Mutations in an antibody against a Neisseriaceae dioxygenase

The target is a dioxygenase from Neisseriaceae: MMSDFTEITQFIQTASSAEVRETLDFLLNECTLDQTPNAETVRQWLQILQQRGGKFEKMTMLCTEFLQDTEQ

The starting antibody Fv, with heavy (H:) and light (L:) chains each numbered sequentially: VH: EVQLVQSGAEVKKPGASVKVSCKASGYTFTKYSIHWVRQAPGQGLEWIGGIIIKSGYIIYRRKFQGRVTMTADTSTSTVYMELSSLRSEDTAVYYCARLYKRGRLYWGQGTLVTVSS VL: DVQVTQSPSSLSASVGDRVTITCRSSQSNQPLSFLRTLSWYLHKPGKAPQLLIYEASKLESGVPDRFSGSGSGTDFTLTISSLQPEDFATYYCMQNYLPRLTFGQGTKVEIK

In silico complex, binder last:
Amino acid sequence: MMSDFTEITQFIQTASSAEVRETLDFLLNECTLDQTPNAETVRQWLQILQQRGGKFEKMTMLCTEFLQDTEQ
Amino acid sequence: EVQLVQSGAEVKKPGASVKVSCKASGYTFTKYSIHWVRQAPGQGLEWIGGIIIKSGYIIYRRKFQGRVTMTADTSTSTVYMELSSLRSEDTAVYYCARLYKRGRLYWGQGTLVTVSS
Amino acid sequence: DVQVTQSPSSLSASVGDRVTITCRSSQSNQPLSFLRTLSWYLHKPGKAPQLLIYEASKLESGVPDRFSGSGSGTDFTLTISSLQPEDFATYYCMQNYLPRLTFGQGTKVEIK
């Protein structure tokens, strides 16, 4: 599913904070796809969201929480 | 085997409330959202709302905002939908459904709620 | 809010006919069509809806291959290649536009 996560990454770069929030809440808290994103992919999303600024702080928290759970 | 088993039929008067339960089994309860859908006699399927079990995030269709409450009990793997201020047009079969990977809904057996004087 | 319109509202057909039902959404499922999925359901009175097609074109396990789905963006089609007596039912498309679900109004298929 490399193309699926590539498309999500592109979406995160430009989509509104509301759309990103709903997508990540769904994706990171539920099994919506056949595979969950790996830590490298989620770290990439975290970096993008941090660069987009304060409207995305909730989404950075979702990514950080996912990474903490995944690393353990 | 994955199952969603709903509570039995209800008869209510206008102005009352109804609480329908949906017990999940056969899968990890927190991995998938649960949605409620109804069908009134002679009408199509109508989405009421859904709950993301793991996060507790709840979405209601705007039409039902203020009259519907959804809750989940992870210790019993059960979701509840409560609809208040019942009217005759709320007479319907109410379904819970699990939203599985790739957007697949798998449905409970349905609960008939009848609202009559 | 996403709106989903099915066509036709009803149809009559004979056993063996090819039946086509269309579903149009007010919102494109692009980008992220694999999350913003369109699915098709069969519904008979007294029974729970039955999944037929998911992710626009993927056949659910145990569903006969006379059912197929196609489309992307805003326009989607369910096709029954050779209608059988057990296919008399109402058919619904449903768009998952995270996290909101929207059903089409339904298409009643009656056998002549």

All structures and outcomes here are computed predictions, and none has been measured.

1. Q: With glutamate in place of H:Ser33 and phenylalanine in place of L:Tyr97, is the predicted complex more or less stable? A: Far less stable. H:Ser33 hydrogen-bonds to target Glu30 through both backbone and side chain, while L:Tyr97 only grazes target Glu19. The mutant cannot be placed reliably, but a longer, acidic side chain would plausibly crowd and repel Glu30.

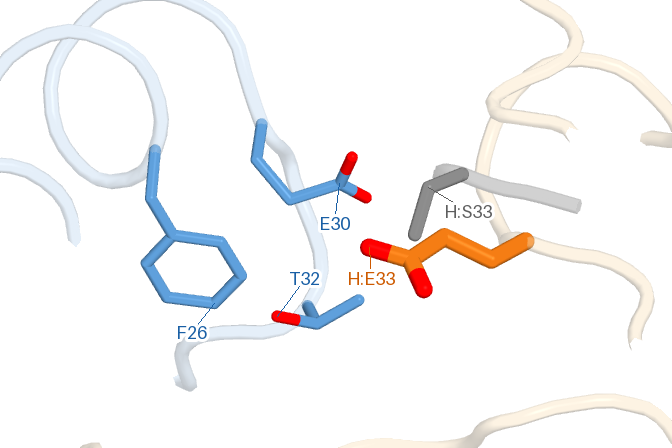
Glutamate in place of H:Ser33 near target Phe26, Glu30 and Thr32, with the old side chain gray, the new orange and the target blue. Throughout, dashed lines are the polar contacts of just the one model drawn; a bond that most other predictions lack is treated as absent in the text.

2. Q: Do proline in place of H:Tyr32, leucine in place of H:Ile52 and lysine in place of L:Arg36 strengthen or weaken the modelled complex? A: They weaken it. Originally, H:Tyr32 rests on target Cys31, H:Ile52 meets target Phe26 and Asn29, and L:Arg36 touches target Phe11 and salt-bridges to Glu19. The mutant's position is uncertain, so any of these contacts could be suffering.

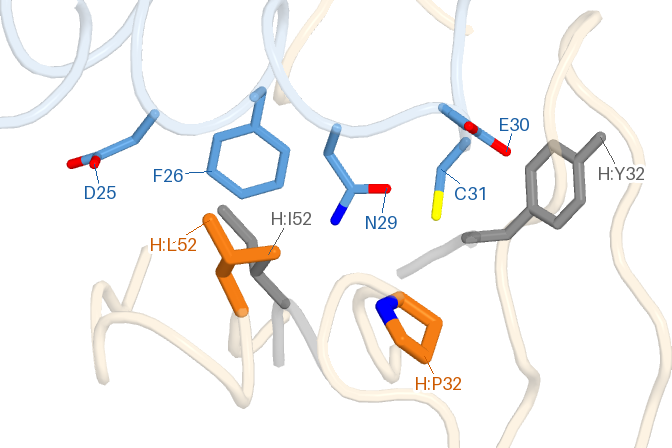
Leucine in place of H:Ile52 and proline in place of H:Tyr32, near target Phe26, Asn29 and Cys31.

3. Q: What happens to predicted binding with glutamate in place of H:Ser33 and asparagine in place of L:Tyr97? A: It falls sharply, again leaving no dependable structure. Both mutants that put an acid beside target Glu30 fare badly, which casts suspicion on the glutamate. However, both also remove L:Tyr97, so the cause is not isolated.

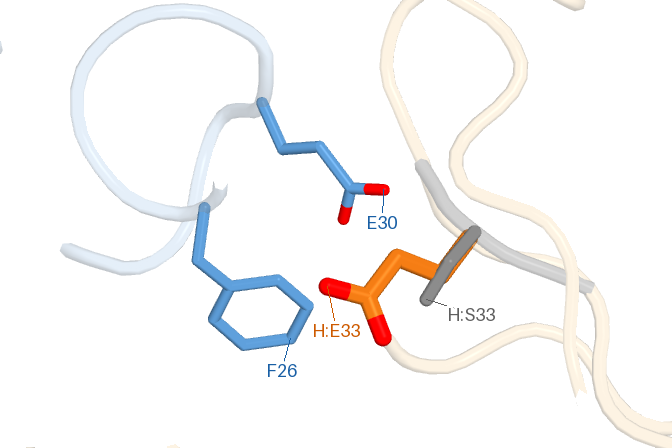
Glutamate in place of H:Ser33, overlaid on the earlier design's pose, near target Phe26 and Glu30.

4. Q: Do glutamate in place of H:Tyr57 and threonine in place of H:Arg102 compromise predicted recognition? A: Yes. H:Arg102 salt-bridges to target Asp4 and Asp34, touches Met1 and pairs with the backbone of Thr32, while H:Tyr57 brushes target Asp25. The new contacts are uncertain, but removing a positive charge and adding a negative one probably suits this acidic surface poorly.

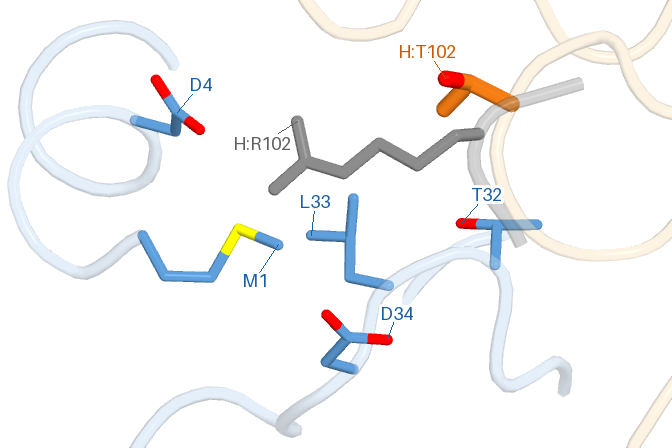
Threonine in place of H:Arg102, near target Met1, Asp4, Thr32 and Asp34.

5. Q: Suppose serine stands in place of H:Ile52, proline in place of L:Ser33 and serine in place of L:Phe34. Is a poorer binder expected? A: No, one about as good. L:Ser34 trades packing on target Asp4, Glu7, Ile8 and Leu33 for hydrogen bonds to Glu7, which L:Pro33 also touches. H:Ser52 keeps target Phe26 but loses Asn29. Gains and losses seem to balance, and the starting design stays.

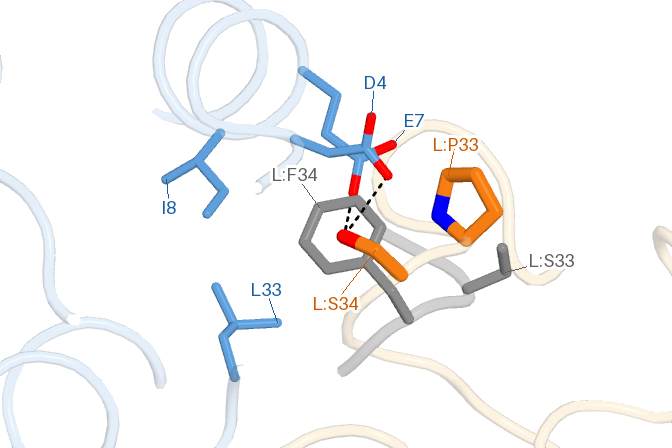
Serine in place of L:Phe34 and proline in place of L:Ser33, near target Asp4, Glu7, Ile8 and Leu33.

6. Q: With proline in place of H:Ser33, methionine in place of L:Leu35 and tyrosine in place of L:Leu98, is the computed complex more or less stable? A: Less stable. The original leucines lie against target Ile8, Leu33 and Phe26. Proline lacks the hydroxyl and backbone NH that can donate hydrogen bonds to target Glu30, although without a reliable structure the blame stays shared.

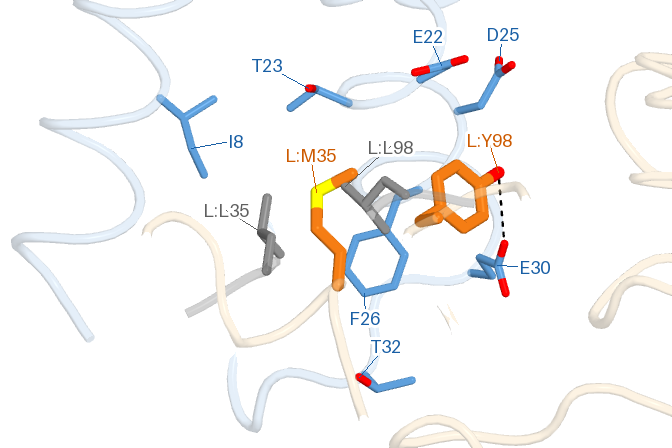
Methionine in place of L:Leu35 and tyrosine in place of L:Leu98, near target Ile8 and Phe26.

7. Q: Do threonine in place of H:Ile53, aspartate in place of H:Lys54 and threonine in place of H:Ser55 strengthen or weaken the predicted complex? A: They weaken it greatly. H:Lys54 and H:Ser55 lean on target Asn29, whereas H:Ile53 has no consistent contact. No trustworthy arrangement emerges, but reversing a charge near target Asp25 is one possible cause.

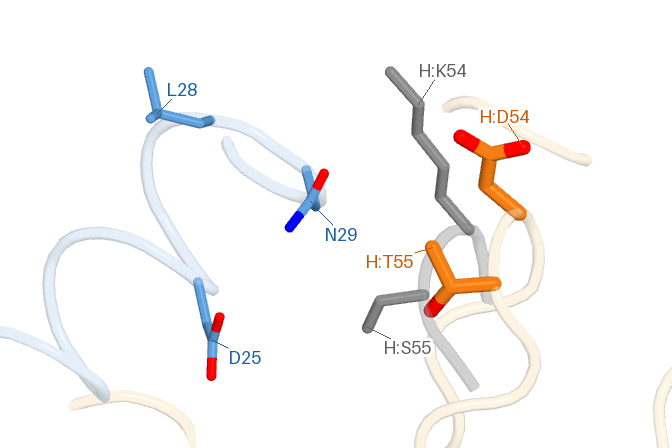
Aspartate in place of H:Lys54 and threonine in place of H:Ser55, near target Asp25, Leu28 and Asn29.

8. Q: What happens to modelled binding with lysine in place of both H:Arg102 and L:Pro31? A: It increases, making this the best design so far. H:Lys102 only skims target Thr32 and Asp34, without arginine's salt bridges, and L:Lys31 gives up target Phe11 for a faint touch on Glu7. Elsewhere, H:Ser55 gains a hydrogen bond to target Asp25. The contacts do not readily explain the improvement, but both lysines carry forward.

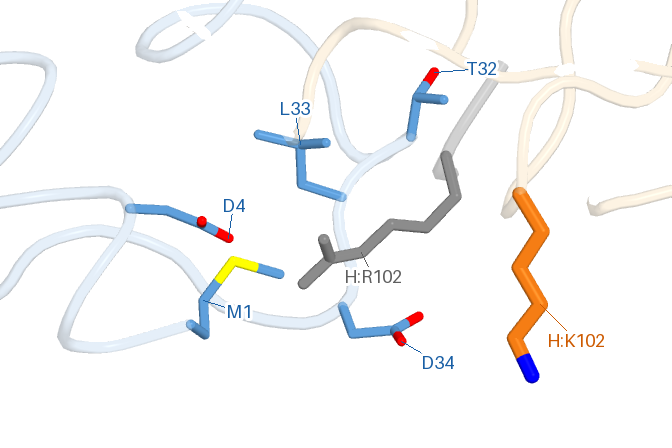
Lysine in place of H:Arg102, near target Asp4, Thr32 and Asp34.

9. Q: Do phenylalanine in place of H:Tyr57, proline in place of H:Ile58 and isoleucine in place of L:Pro99 compromise predicted recognition? A: No, it improves, and all three are kept. H:Phe57 retains target Arg21, Glu22 and Asp25, H:Pro58 stays off the target, and L:Ile99 keeps target Phe26 but releases Glu22. L:Lys31 now meets target Phe11 and salt-bridges to Glu19, so the benefit may come indirectly from shifted loops.

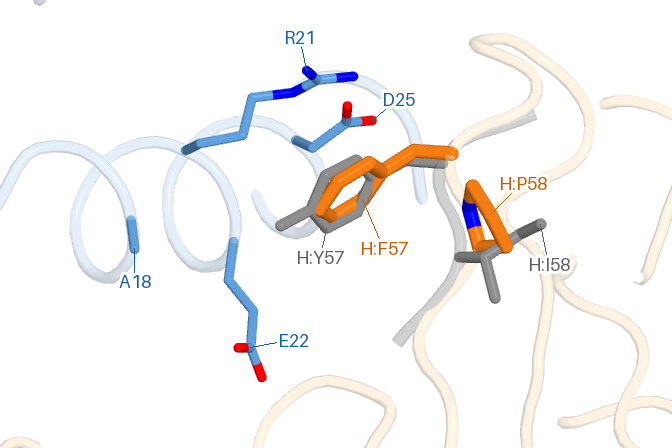
Phenylalanine in place of H:Tyr57 and proline in place of H:Ile58, near target Arg21, Glu22 and Asp25.

10. Q: Suppose lysine stands in place of L:Ser33. Is a poorer binder predicted? A: No, one about equal to the best design so far. The serine has no lasting contact, and the lysine scarcely reaches target Glu7. A positive charge apparently adds little without a firm partner, and it is not kept.

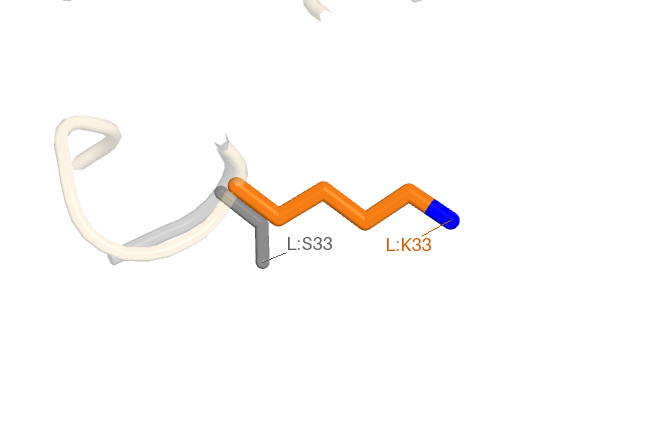
Lysine in place of L:Ser33, with no target residue close enough to draw.

11. Q: With tyrosine in place of H:Phe57, proline in place of L:Lys31 and valine in place of L:Thr37, is the modelled complex more or less stable? A: About equally stable, so none is kept. H:Tyr57 holds target Arg21 and Asp25 but loses Glu22, and L:Pro31 holds target Phe11 without the Glu19 salt bridge. L:Val37 makes no regular contact. New packing on target Glu30 by H:Ile52 and L:Ile99 may compensate.

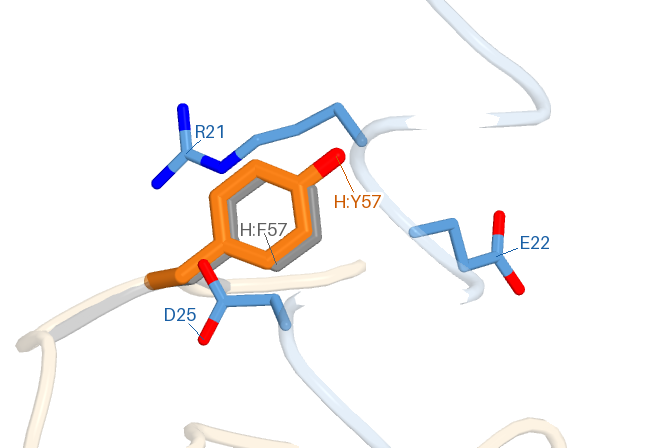
Tyrosine in place of H:Phe57, near target Arg21, Glu22 and Asp25.

12. Q: Does serine in place of H:Phe57 strengthen or weaken the computed complex? A: It does neither. The ring's packing against target Arg21, Glu22 and Asp25 gives way to a hydrogen bond with Asp25. This charged patch seems to accept either kind of contact, and phenylalanine stays.

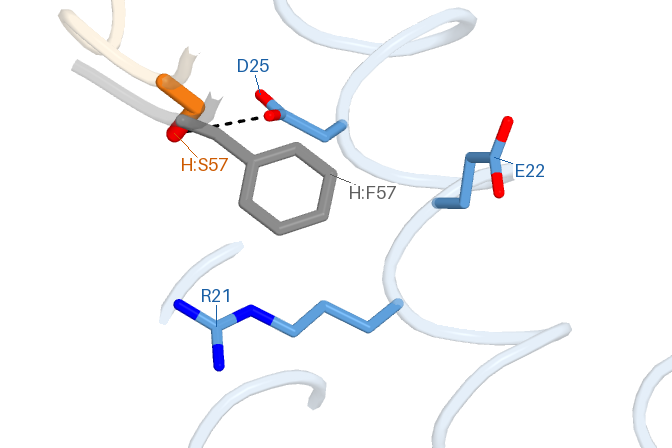
Serine in place of H:Phe57, near target Arg21, Glu22 and Asp25.

13. Q: What happens to predicted binding with arginine in place of L:Asn96? A: It increases, and the mutation joins the best design so far. Asparagine makes no steady contact, whereas the longer arginine just reaches target Phe26, Thr32 and Leu33. H:Ser33 and H:Ile52 also gain packing on target Glu30. Arginine may help by settling its neighbours or complementing the target's negative charge, though it forms no salt bridge to the target.

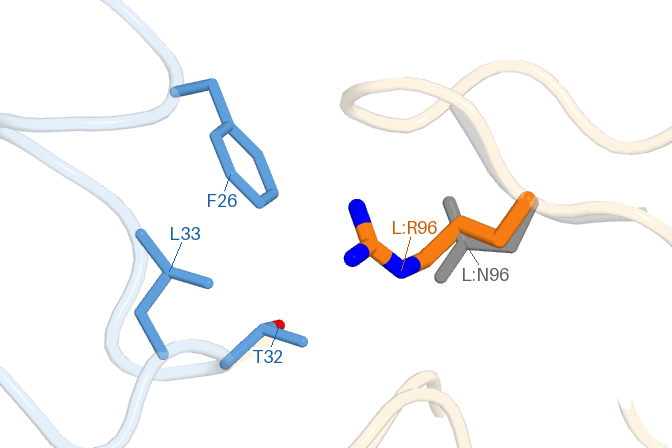
Arginine in place of L:Asn96, near target Phe26, Thr32 and Leu33.

14. Q: Do leucine in place of H:Ser55, methionine in place of H:Phe57 and threonine in place of L:Leu98 compromise modelled recognition? A: Yes, severely. H:Leu55 lies against target Asp25 and Asn29 but loses the hydrogen bond to Asp25, and H:Met57 loses target Arg21. The shorter L:Thr98 keeps target Phe26 but not Glu22 or Thr23. H:Ile52 also leaves target Asn29 and Glu30, suggesting a broadly loosened hold on this helix.

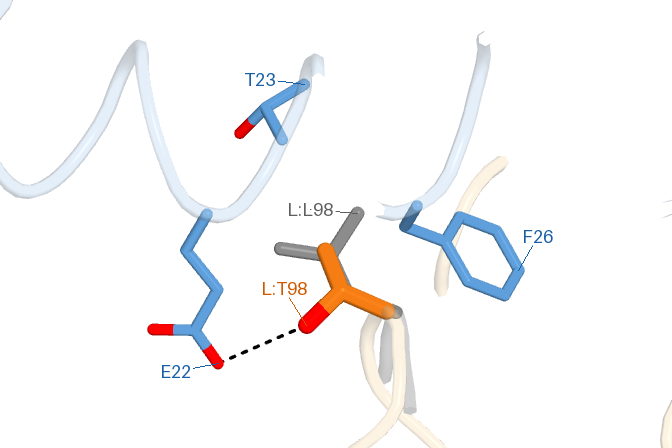
Threonine in place of L:Leu98, near target Glu22, Thr23 and Phe26.

15. Q: Suppose lysine stands in place of H:Tyr32, aspartate in place of H:Leu99 and glycine in place of H:Lys102. Is a poorer binder expected? A: Yes. In the best design so far, H:Lys102 now pairs with the backbone of target Thr32 and salt-bridges to Asp34, and glycine does neither. H:Lys32 only brushes target Cys31, where tyrosine packs, and H:Asp99 abandons target Thr32 to graze the like-charged Glu30. H:Lys31 also loses its backbone bond to target Cys31, so this target loop seems less well held.

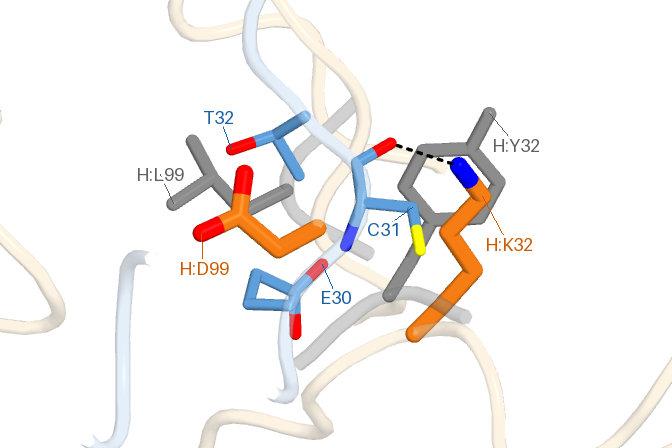
Lysine in place of H:Tyr32 and aspartate in place of H:Leu99, near target Glu30, Cys31 and Thr32.

16. Q: With histidine in place of H:Ile52, leucine in place of H:Lys54 and asparagine in place of L:Leu98, is the predicted complex more or less stable? A: Far less stable. H:Ile52 sits against target Asp25, Asn29 and Glu30, H:Lys54 salt-bridges to target Asp69, and L:Leu98 covers target Glu22, Thr23 and Phe26. The mutant's placement is unreliable, but losing both the charge and the nonpolar packing is a plausible cause.

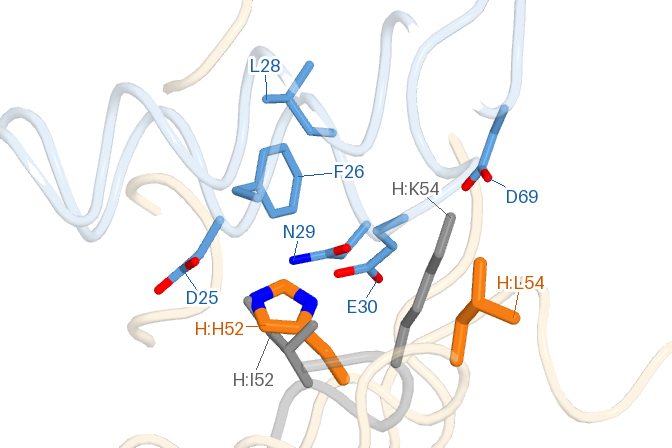
Histidine in place of H:Ile52 and leucine in place of H:Lys54, near target Asp25, Asn29, Glu30 and Asp69.

The best design overall is mutant 13, predicted to be far better than the start, with a confidently modelled interface. It carries the new residues H:Phe57, H:Pro58, H:Lys102, L:Lys31, L:Arg96 and L:Ile99.

Its sequence: VH: EVQLVQSGAEVKKPGASVKVSCKASGYTFTKYSIHWVRQAPGQGLEWIGGIIIKSGFPIYRRKFQGRVTMTADTSTSTVYMELSSLRSEDTAVYYCARLYKKGRLYWGQGTLVTVSS VL: DVQVTQSPSSLSASVGDRVTITCRSSQSNQKLSFLRTLSWYLHKPGKAPQLLIYEASKLESGVPDRFSGSGSGTDFTLTISSLQPEDFATYYCMQRYLIRLTFGQGTKVEIK

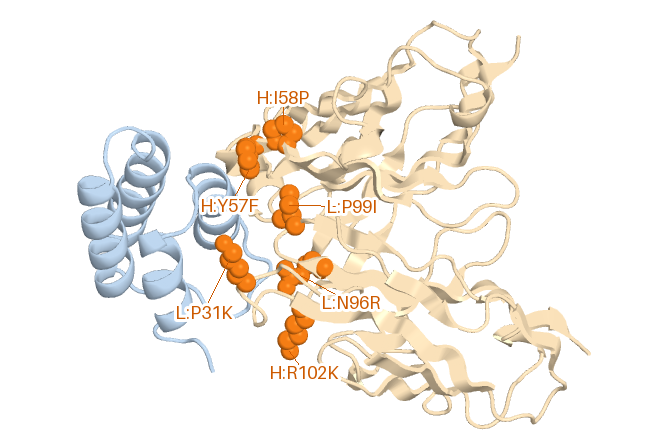
The final complex, with the target pale blue, the binder pale orange and the changed side chains as orange spheres.

The predictions favor a binder that answers this target's acids with hydrogen-bond donors and well-placed positive charges. Small hydroxyl side chains at H:33 and H:55 serve target Glu30 and Asp25, while lysines at H:54, H:102 and L:31 meet target Asp69, Asp34 and Glu19, though the last pairing appears dispensable. Arginine at L:96 is the only gain traceable to a single mutation.

They also favor aliphatic packing along the target helix around Phe26, from H:Ile52, L:Leu98 and L:Ile99. The adjoining target loop at Cys31 and Thr32 takes packing from H:Tyr32 and H:Leu99 and backbone bonds from H:Lys31 and H:Lys102. L:Leu32 and L:Leu35 cover the nonpolar target residues Ile8, Phe11 and Leu33. Positions H:57 and L:33 tolerate quite different side chains.

The changes to avoid, each seen only alongside other mutations, are acids at H:33, H:54, H:57 or H:99, proline at H:32 or H:33, larger side chains at H:55, and replacement of L:Leu98.